# Design review: a nanobody against phosphoribosyl-AMP cyclohydrolase

The target, a bacterial phosphoribosyl-AMP cyclohydrolase: MTLDFAKGNGLIPAIVQDADNGEVLMLGYMNEESLKKTLETGLATYWSRSRQELWCKGETSGHFQHVQEIRYDCDEDTLLVKVHQDGAACHTGHRSCFYRVLEEMEWKN

The starting binder, a 115-residue nanobody: QLQLVESGGGLVQAGGSMRLSCAASRRVYFFSIGWHRQAPGKQRELVAKINSRGTDYADSVKGRFTISRDNTKNTVYLQMNSLKVEDTAVYYCAATFSIFGLEYWGQGTQVTVSS

A model of the two together, with the target as the first chain:
Amino acid sequence: MTLDFAKGNGLIPAIVQDADNGEVLMLGYMNEESLKKTLETGLATYWSRSRQELWCKGETSGHFQHVQEIRYDCDEDTLLVKVHQDGAACHTGHRSCFYRVLEEMEWKN
Amino acid sequence: QLQLVESGGGLVQAGGSMRLSCAASRRVYFFSIGWHRQAPGKQRELVAKINSRGTDYADSVKGRFTISRDNTKNTVYLQMNSLKVEDTAVYYCAATFSIFGLEYWGQGTQVTVSS
């Protein structure tokens, strides 16, 4: 396999993009098991670092991510997962998790 | 799970043509998709496959068979020209992702070539 899971200690970041309009929806992480599960089901499945378990997006909310295409980058260490997104990708109700704009502000230490 | 359904088989005279279809229940483009065949008393053999890098064919069918796909319909085709009696077999569609050991098969469609 060409994907470099070792660089990220078994994890590879996944940029999730709306296959219909090109909007970037969220960033998740996959290990080999979650990628295999994604291919098996056609539903985007991630590895939750905080819970140390597989996480299929939409199991609670019904807002599943139906995988249309998976690409990887030139360094083989990042995925682009194009999805048909049911409803909102963000738990806040926003279609995309990237709805805040960086501006002059205090940063956390 | 991924489901595959073959269609288009039947009886055809030698020298004739036939097109097989393999309809998938969802997007299959990240799998290697192949047509295999099994004649009576013989082992199943790969006939043609298609993936993102291109197509590949068994020597016995090169120049006569063409594999293609329509991703908008989740369908893979096998165009069979200049058919021979030895092409008689059950034809199976398969989708594979070998690194993860994923393998999905259709039920098959009979192709019978009469002389």

The site on the target has a helical face, made of Glu32, Leu35, Lys36, Leu39, Glu40 and Thr41, and a strand running from Val67 to Arg71. The loop residues Met1 and Gly42 complete it. Numbering is sequential along each chain, with no antibody scheme applied.

In the starting binder's CDR1, Arg26 hydrogen-bonds to the backbone of target Leu39 and Glu40, Arg27 and Tyr29 engage the strand, and Phe30 rests on target Leu39. In CDR3, Phe97, Phe100 and Leu102 lie against the helix, and Ile99 meets target Met1. All structures and effects on binding described here come from computational prediction, not from experiments.

## CDR1 and CDR3 around the helix

Round 1 tries R26K/F30L/L102V, and predicted binding to the target drops sharply. Before the edits, binder Arg26 bonds to the end of the target helix, Phe30 covers target Leu39, and Leu102 lies along target Lys36 and Glu40. The variant cannot be placed reliably, so its contacts are unknown. Lysine offers fewer hydrogen-bond donors and the other replacements are smaller, but no single edit can be blamed.

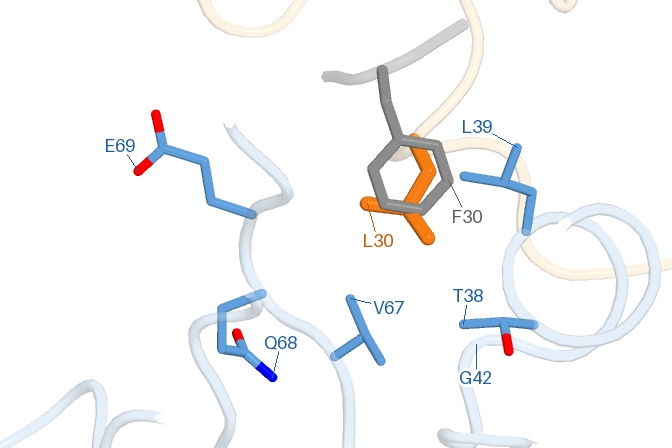
F30L, with the old side chain in gray, the new one in orange, and target residues including Leu39, Val67, Gln68 and Glu69 in blue. These views use one predicted model apiece and draw its polar contacts as dashes; only those that persist from model to model count as bonds in the text.

With F97W/L102F applied in round 2, binding is expected to be greatly reduced. Binder Phe97 sits on target Leu39, and binder Leu102 on target Lys36 and Glu40. Both replacements are hydrophobic but bulkier, so crowding against the helix is plausible, although there is no dependable pose to confirm it.

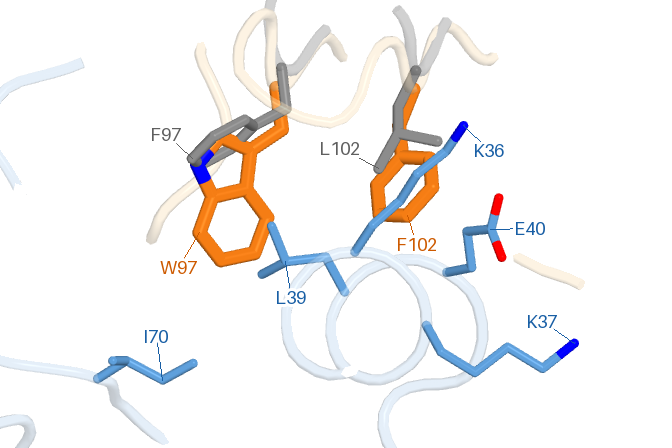
L102F and F97W laid onto the earlier design's pose, with target Lys36, Leu39 and Glu40.

As for Y29R/F100D in round 3, the binder ends up binding far worse in the prediction. Binder Tyr29 hydrogen-bonds to the backbone of target Glu69 and Ile70, while binder Phe100 nestles among target Met1, Leu35, Lys36 and Leu39. No clear binding mode emerges after the edits. A carboxylate probably suits that largely nonpolar patch poorly, though the arginine may also contribute.

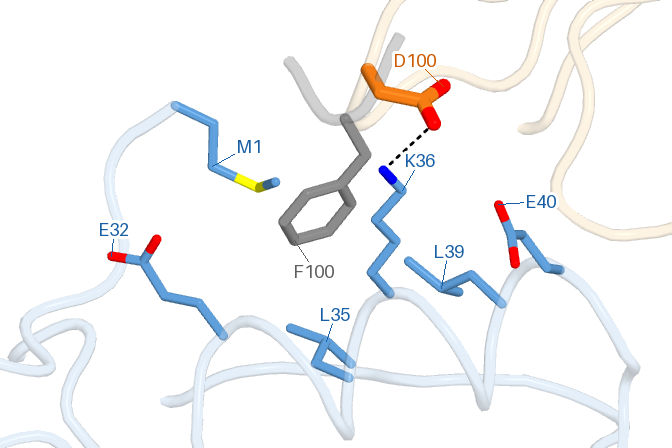
F100D with target Met1, Leu35, Lys36 and Leu39.

Round 4 sets R26S against the best design so far, still the starting sequence, and predicted binding is weaker. Binder Arg26 lies over target Thr41 and Gly42 and bonds to the backbone of Leu39 and Glu40. The end of a helix exposes carbonyl oxygens that suit a long, positively charged donor. Serine is probably too short to reach them, although the variant's placement is uncertain.

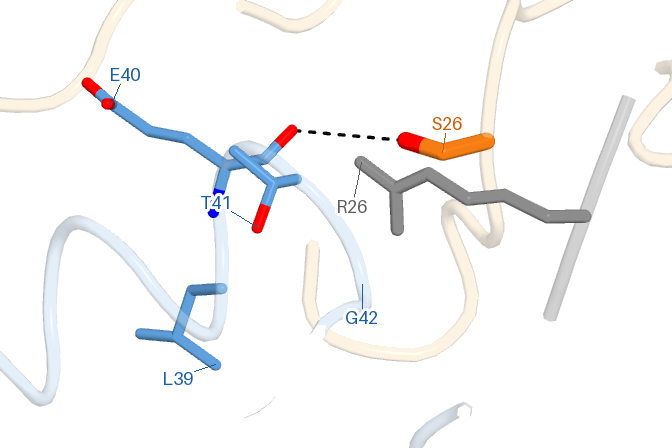
R26S with target Leu39, Glu40, Thr41 and Gly42.

## The strand, Leu39 and Met1

Grafting R27N/F97H onto the best design so far in round 5 greatly loosens its predicted grip. Binder Arg27 hydrogen-bonds to target Gln68, and binder Phe97 gives target Leu39 a nonpolar partner. Histidine is more polar and may serve that leucine less well, but the variant has no trustworthy pose, and the two effects cannot be separated.

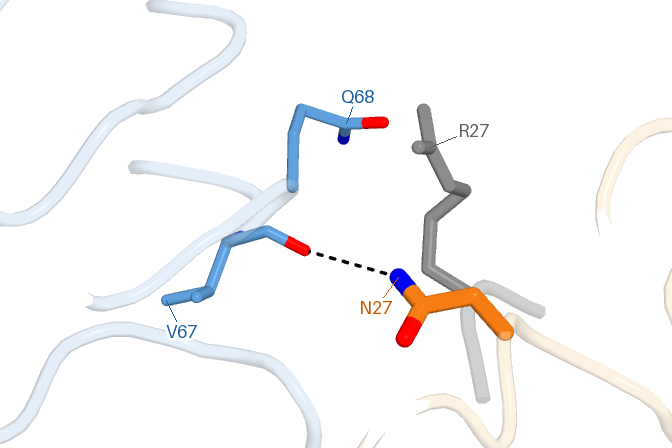
R27N with target Val67 and Gln68.

In the model for round 6, R27N/F31I/F97M appears to leave the binder far worse at binding. The same contacts with target Gln68 and Leu39 are at stake, along with binder Phe31, which only grazes that leucine. Methionine keeps position 97 nonpolar but gives up the flat ring. Shape may therefore matter, though three edits and an unresolved complex leave this open.

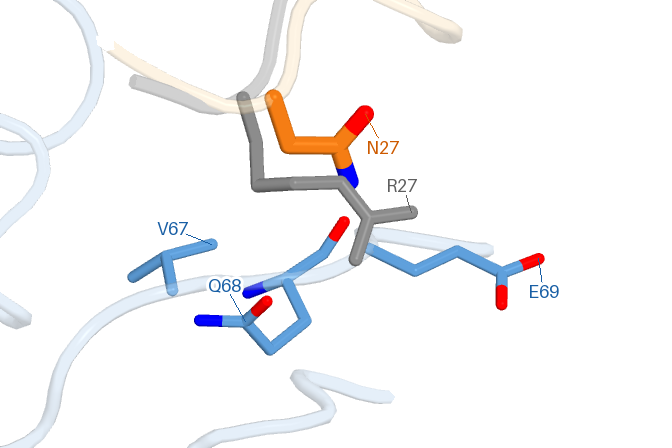
R27N laid onto the earlier design's pose, with target Val67, Gln68 and Glu69.

Given Y29R/I99G/Y104K in round 7, predicted binding drops. The edits replace binder Tyr29 on the strand, remove the side chain that touches target Met1, and change binder Tyr104, which only brushes target Glu40. The new contacts cannot be read with confidence. Lost packing or a more flexible CDR3 could be responsible, and the starting design remains the best so far.

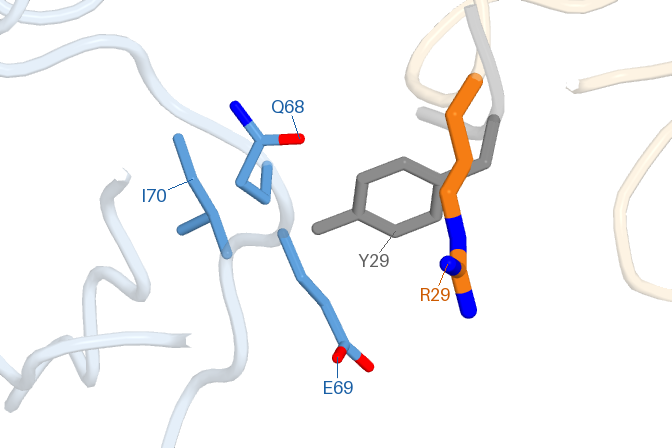
Y29R with target Gln68, Glu69 and Ile70.

With Y29F/I99Y applied in round 8, binding is predicted to be enhanced. Binder Phe29 loses the tyrosine's bonds to the target strand and only skims Gln68. Binder Tyr99, however, keeps the contact with target Met1 and extends to Glu32, lying against it and forming a hydrogen bond. Binder Phe100 also gains contact with target Glu32, as does binder Phe30 with target Gln68. The added hold on the helix plausibly outweighs the lost strand bonds, and both edits are carried forward.

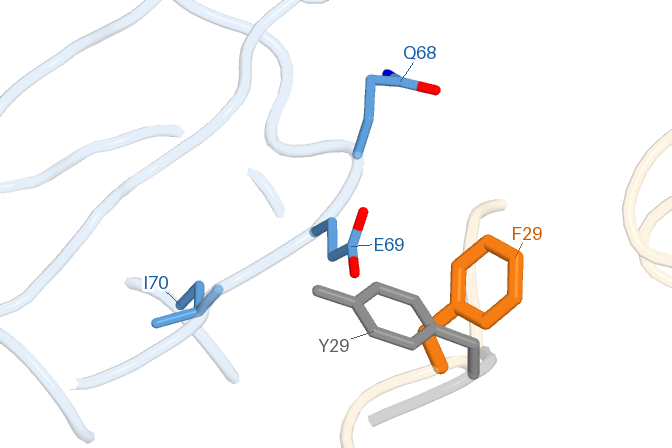
Y29F with target Gln68, Glu69 and Ile70.

As for F31I/Y99N in round 9, modelled binding ends up much worse, and the binder finds no settled position. Its Phe31 makes only glancing contact with target Leu39, whereas its Tyr99 spans target Met1 and Glu32. Asparagine can donate a hydrogen bond but probably lacks the reach and surface to replace that tyrosine. A cost from F31I remains possible.

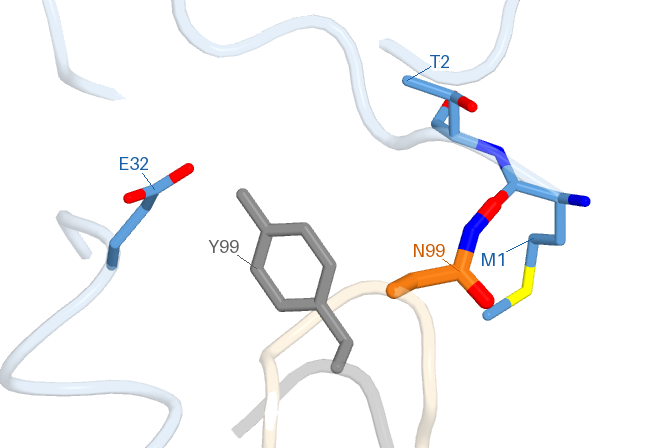
Y99N with target Met1, Thr2 and Glu32.

Round 10 compares R27N/F30V/I33T with the best design so far, and predicted binding is stronger. Binder Asn27 keeps the arginine's packing and hydrogen bond with target Gln68. Binder Val30 retains target Leu39, Glu69 and Ile70 but gives up Val67 and Gln68, while binder position 33 has no consistent target contact before or after. Elsewhere, binder Arg26 gains a bond to the backbone of target Thr41, and binder Leu102 reaches target Leu39.

A smaller residue at position 30 may let the loops seat better, but the credit cannot be assigned. All three edits are carried forward. That Asn27 is accommodated here suggests the other edits in rounds 5 and 6 are the likelier causes of those losses.

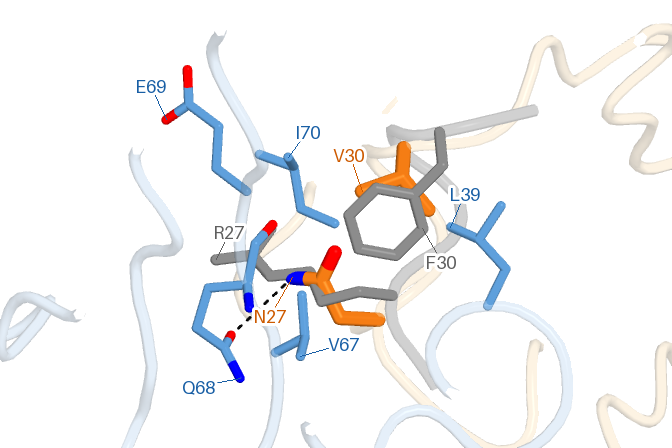
F30V and R27N with target Leu39 and Val67 through Ile70.

## CDR3 on the helical face

Grafting F100D alone onto the best design so far in round 11 severely loosens its modelled grip. Binder Phe100 lies among target Glu32, Leu35, Lys36 and Leu39, and the aspartate variant has no convincing pose. The likely reason is that the ring covers the leucines and the aliphatic stems of the charged residues, whereas aspartate would bury a charge close to target Glu32.

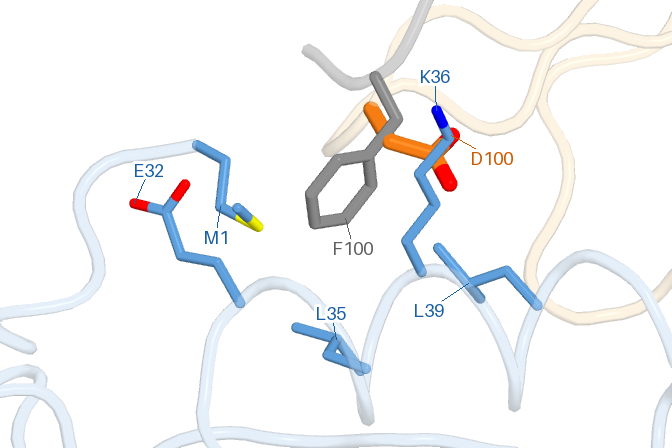
F100D laid onto the earlier design's pose, with target Glu32, Leu35, Lys36 and Leu39.

In round 12, F97K/F100K appears in the model to leave the binder much worse at binding. Binder Phe97 now touches target Met1 as well as Leu39, which it shares with binder Phe100. With both rings replaced, the complex is no longer well defined. Taken with round 11, this suggests a need for nonpolar cover that neither charge meets, although neither lysine is tested alone.

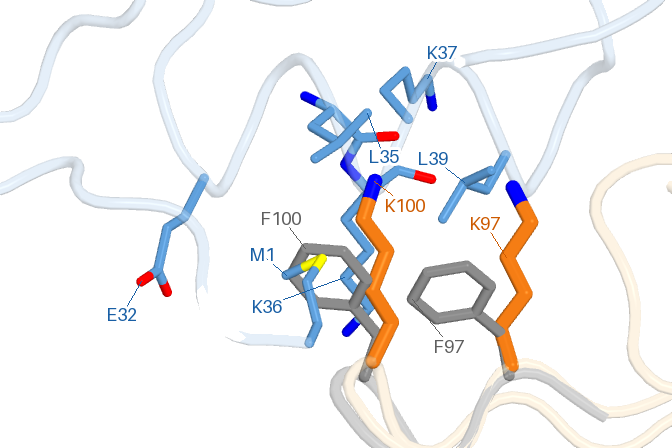
F100K and F97K laid onto the earlier design's pose, with target Met1, Glu32, Leu35, Lys36 and Leu39.

Given Y99F in round 13, computed binding falls. Binder Phe99 still rests on target Met1 but neither bonds to nor lies against Glu32, and binder Phe100 loses that glutamate too. Only a hydroxyl has been removed, so its hydrogen bond probably helps hold this part of CDR3 against the helix.

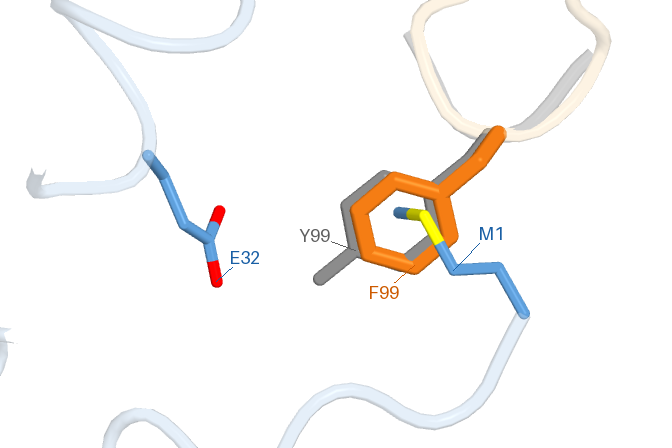
Y99F with target Met1 and Glu32.

With F29M/F97R/Y99G applied in round 14, binding is expected to be heavily reduced. The binder gives up rings that meet target Glu69 from position 29, Met1 and Leu39 from position 97, and Met1 and Glu32 from position 99. No reliable arrangement replaces them. Losing the tyrosine and putting a charge by the leucine are both plausible causes.

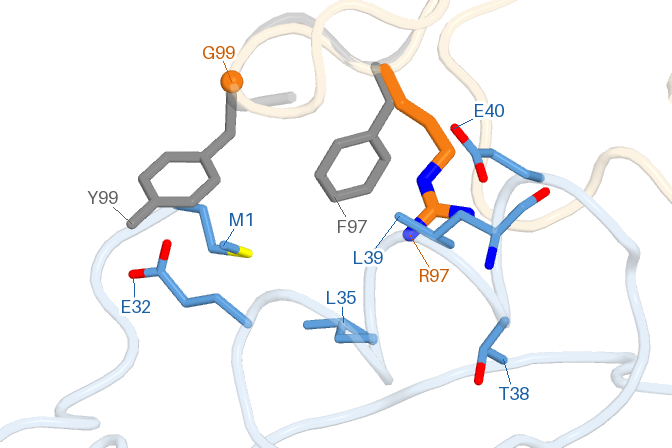
F97R and Y99G laid onto the earlier design's pose, with target Met1, Glu32, Leu35 and Leu39.

## The strand edge and the neighbouring helix

As for F29Y in round 15, the binder is predicted to bind about as well as before. Either ring lies against target Glu69, and the restored hydroxyl does not recover the backbone bonds seen in the starting design. It seems to add little in this setting, so binder Phe29 stays.

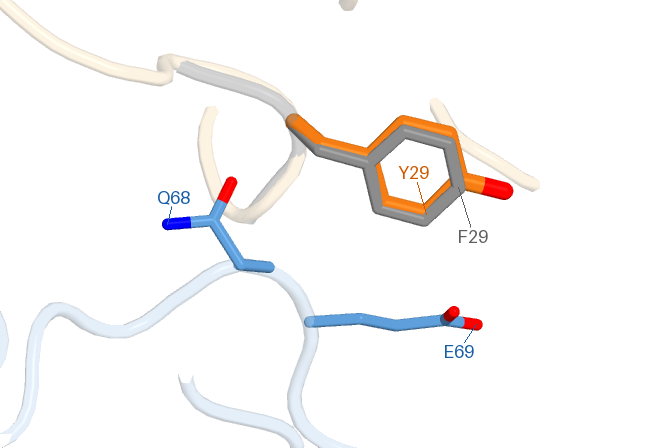
F29Y with target Gln68 and Glu69.

Round 16 sets F29R/Y99F against the best design so far, and modelled binding is weaker. Binder Arg29 keeps the contact with target Glu69 and adds a salt bridge, but also sits near the positive charge of target Arg71. Binder Phe99 touches target Met1 and Glu32 without the hydrogen bond, and binder Arg26 loses its bond to target Thr41. Y99F is already unfavorable alone, so the arginine's own effect is unclear, beyond failing to make up the loss.

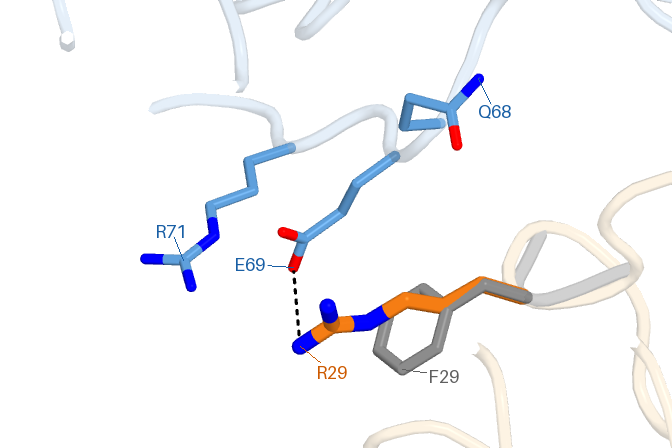
F29R with target Gln68, Glu69 and Arg71.

Grafting V30N onto the best design so far in round 17 improves its predicted grip. Binder Val30 touches target Leu39, Glu69 and Ile70, whereas Asn30 keeps only Ile70 and hydrogen-bonds to its backbone. Binder Phe31 now settles onto target Leu39, although binder Arg26 loses its bond to target Thr41. A small amide probably suits the exposed strand backbone, with the neighbouring ring covering the leucine instead. The edit is carried forward.

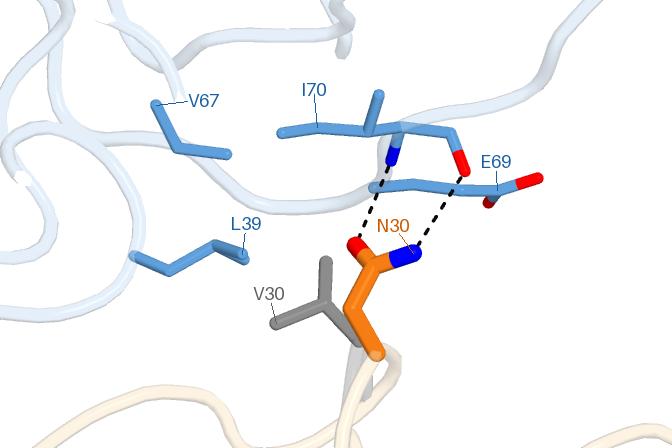
V30N with target Leu39, Val67, Glu69 and Ile70.

In the model for round 18, N27H/F100P/Y104R appears to leave the binder far worse at binding, with no credible pose. Binder Asn27 bonds to target Gln68, binder Phe100 spans target Met1 and the helical face, and binder Tyr104 scarcely reaches target Glu40. Proline removes the aromatic ring and constrains the loop, which makes it the leading suspect in light of round 11, though it is not isolated here.

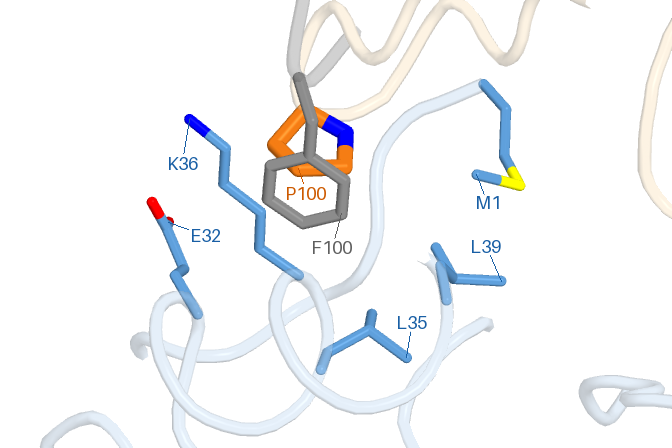
F100P with target Met1, Glu32, Leu35, Lys36 and Leu39.

## The whole interface

The best design overall comes from round 17 and carries R27N/Y29F/F30N/I33T/I99Y relative to the start. It is predicted to bind far better than the starting nanobody, and its interface is modelled with confidence.

Its sequence: QLQLVESGGGLVQAGGSMRLSCAASRNVFNFSTGWHRQAPGKQRELVAKINSRGTDYADSVKGRFTISRDNTKNTVYLQMNSLKVEDTAVYYCAATFSYFGLEYWGQGTQVTVSS

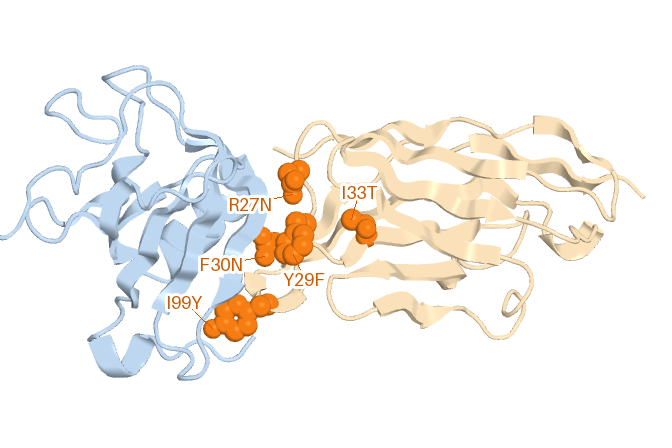
The whole final complex, with the target in pale blue, the binder in pale orange and the side chains that differ from the start as orange spheres.

On the target's helical face, the predictions favor nonpolar cover of Leu39, Leu35 and nearby Met1, supplied by binder Phe100, Phe97, Phe31 and Leu102. The evidence is most direct for Phe100, since the others are only changed in combination. At binder position 99 they favor tyrosine, whose ring meets target Met1 and whose hydroxyl reaches Glu32.

Around that patch, they favor hydrogen-bonding side chains of suitable length on the binder: Arg26 for the end of the helix, Asn30 for the backbone of target Ile70, and asparagine or arginine at position 27 for target Gln68. Binder position 29 takes phenylalanine or tyrosine about equally well.

The predictions argue against aspartate at binder position 100, shortening Arg26 to serine and removing the Tyr99 hydroxyl. Every variant that replaces binder Phe97 or Phe100 fares far worse, so charged or polar residues at those positions are best avoided, even though the target helix carries charges nearby.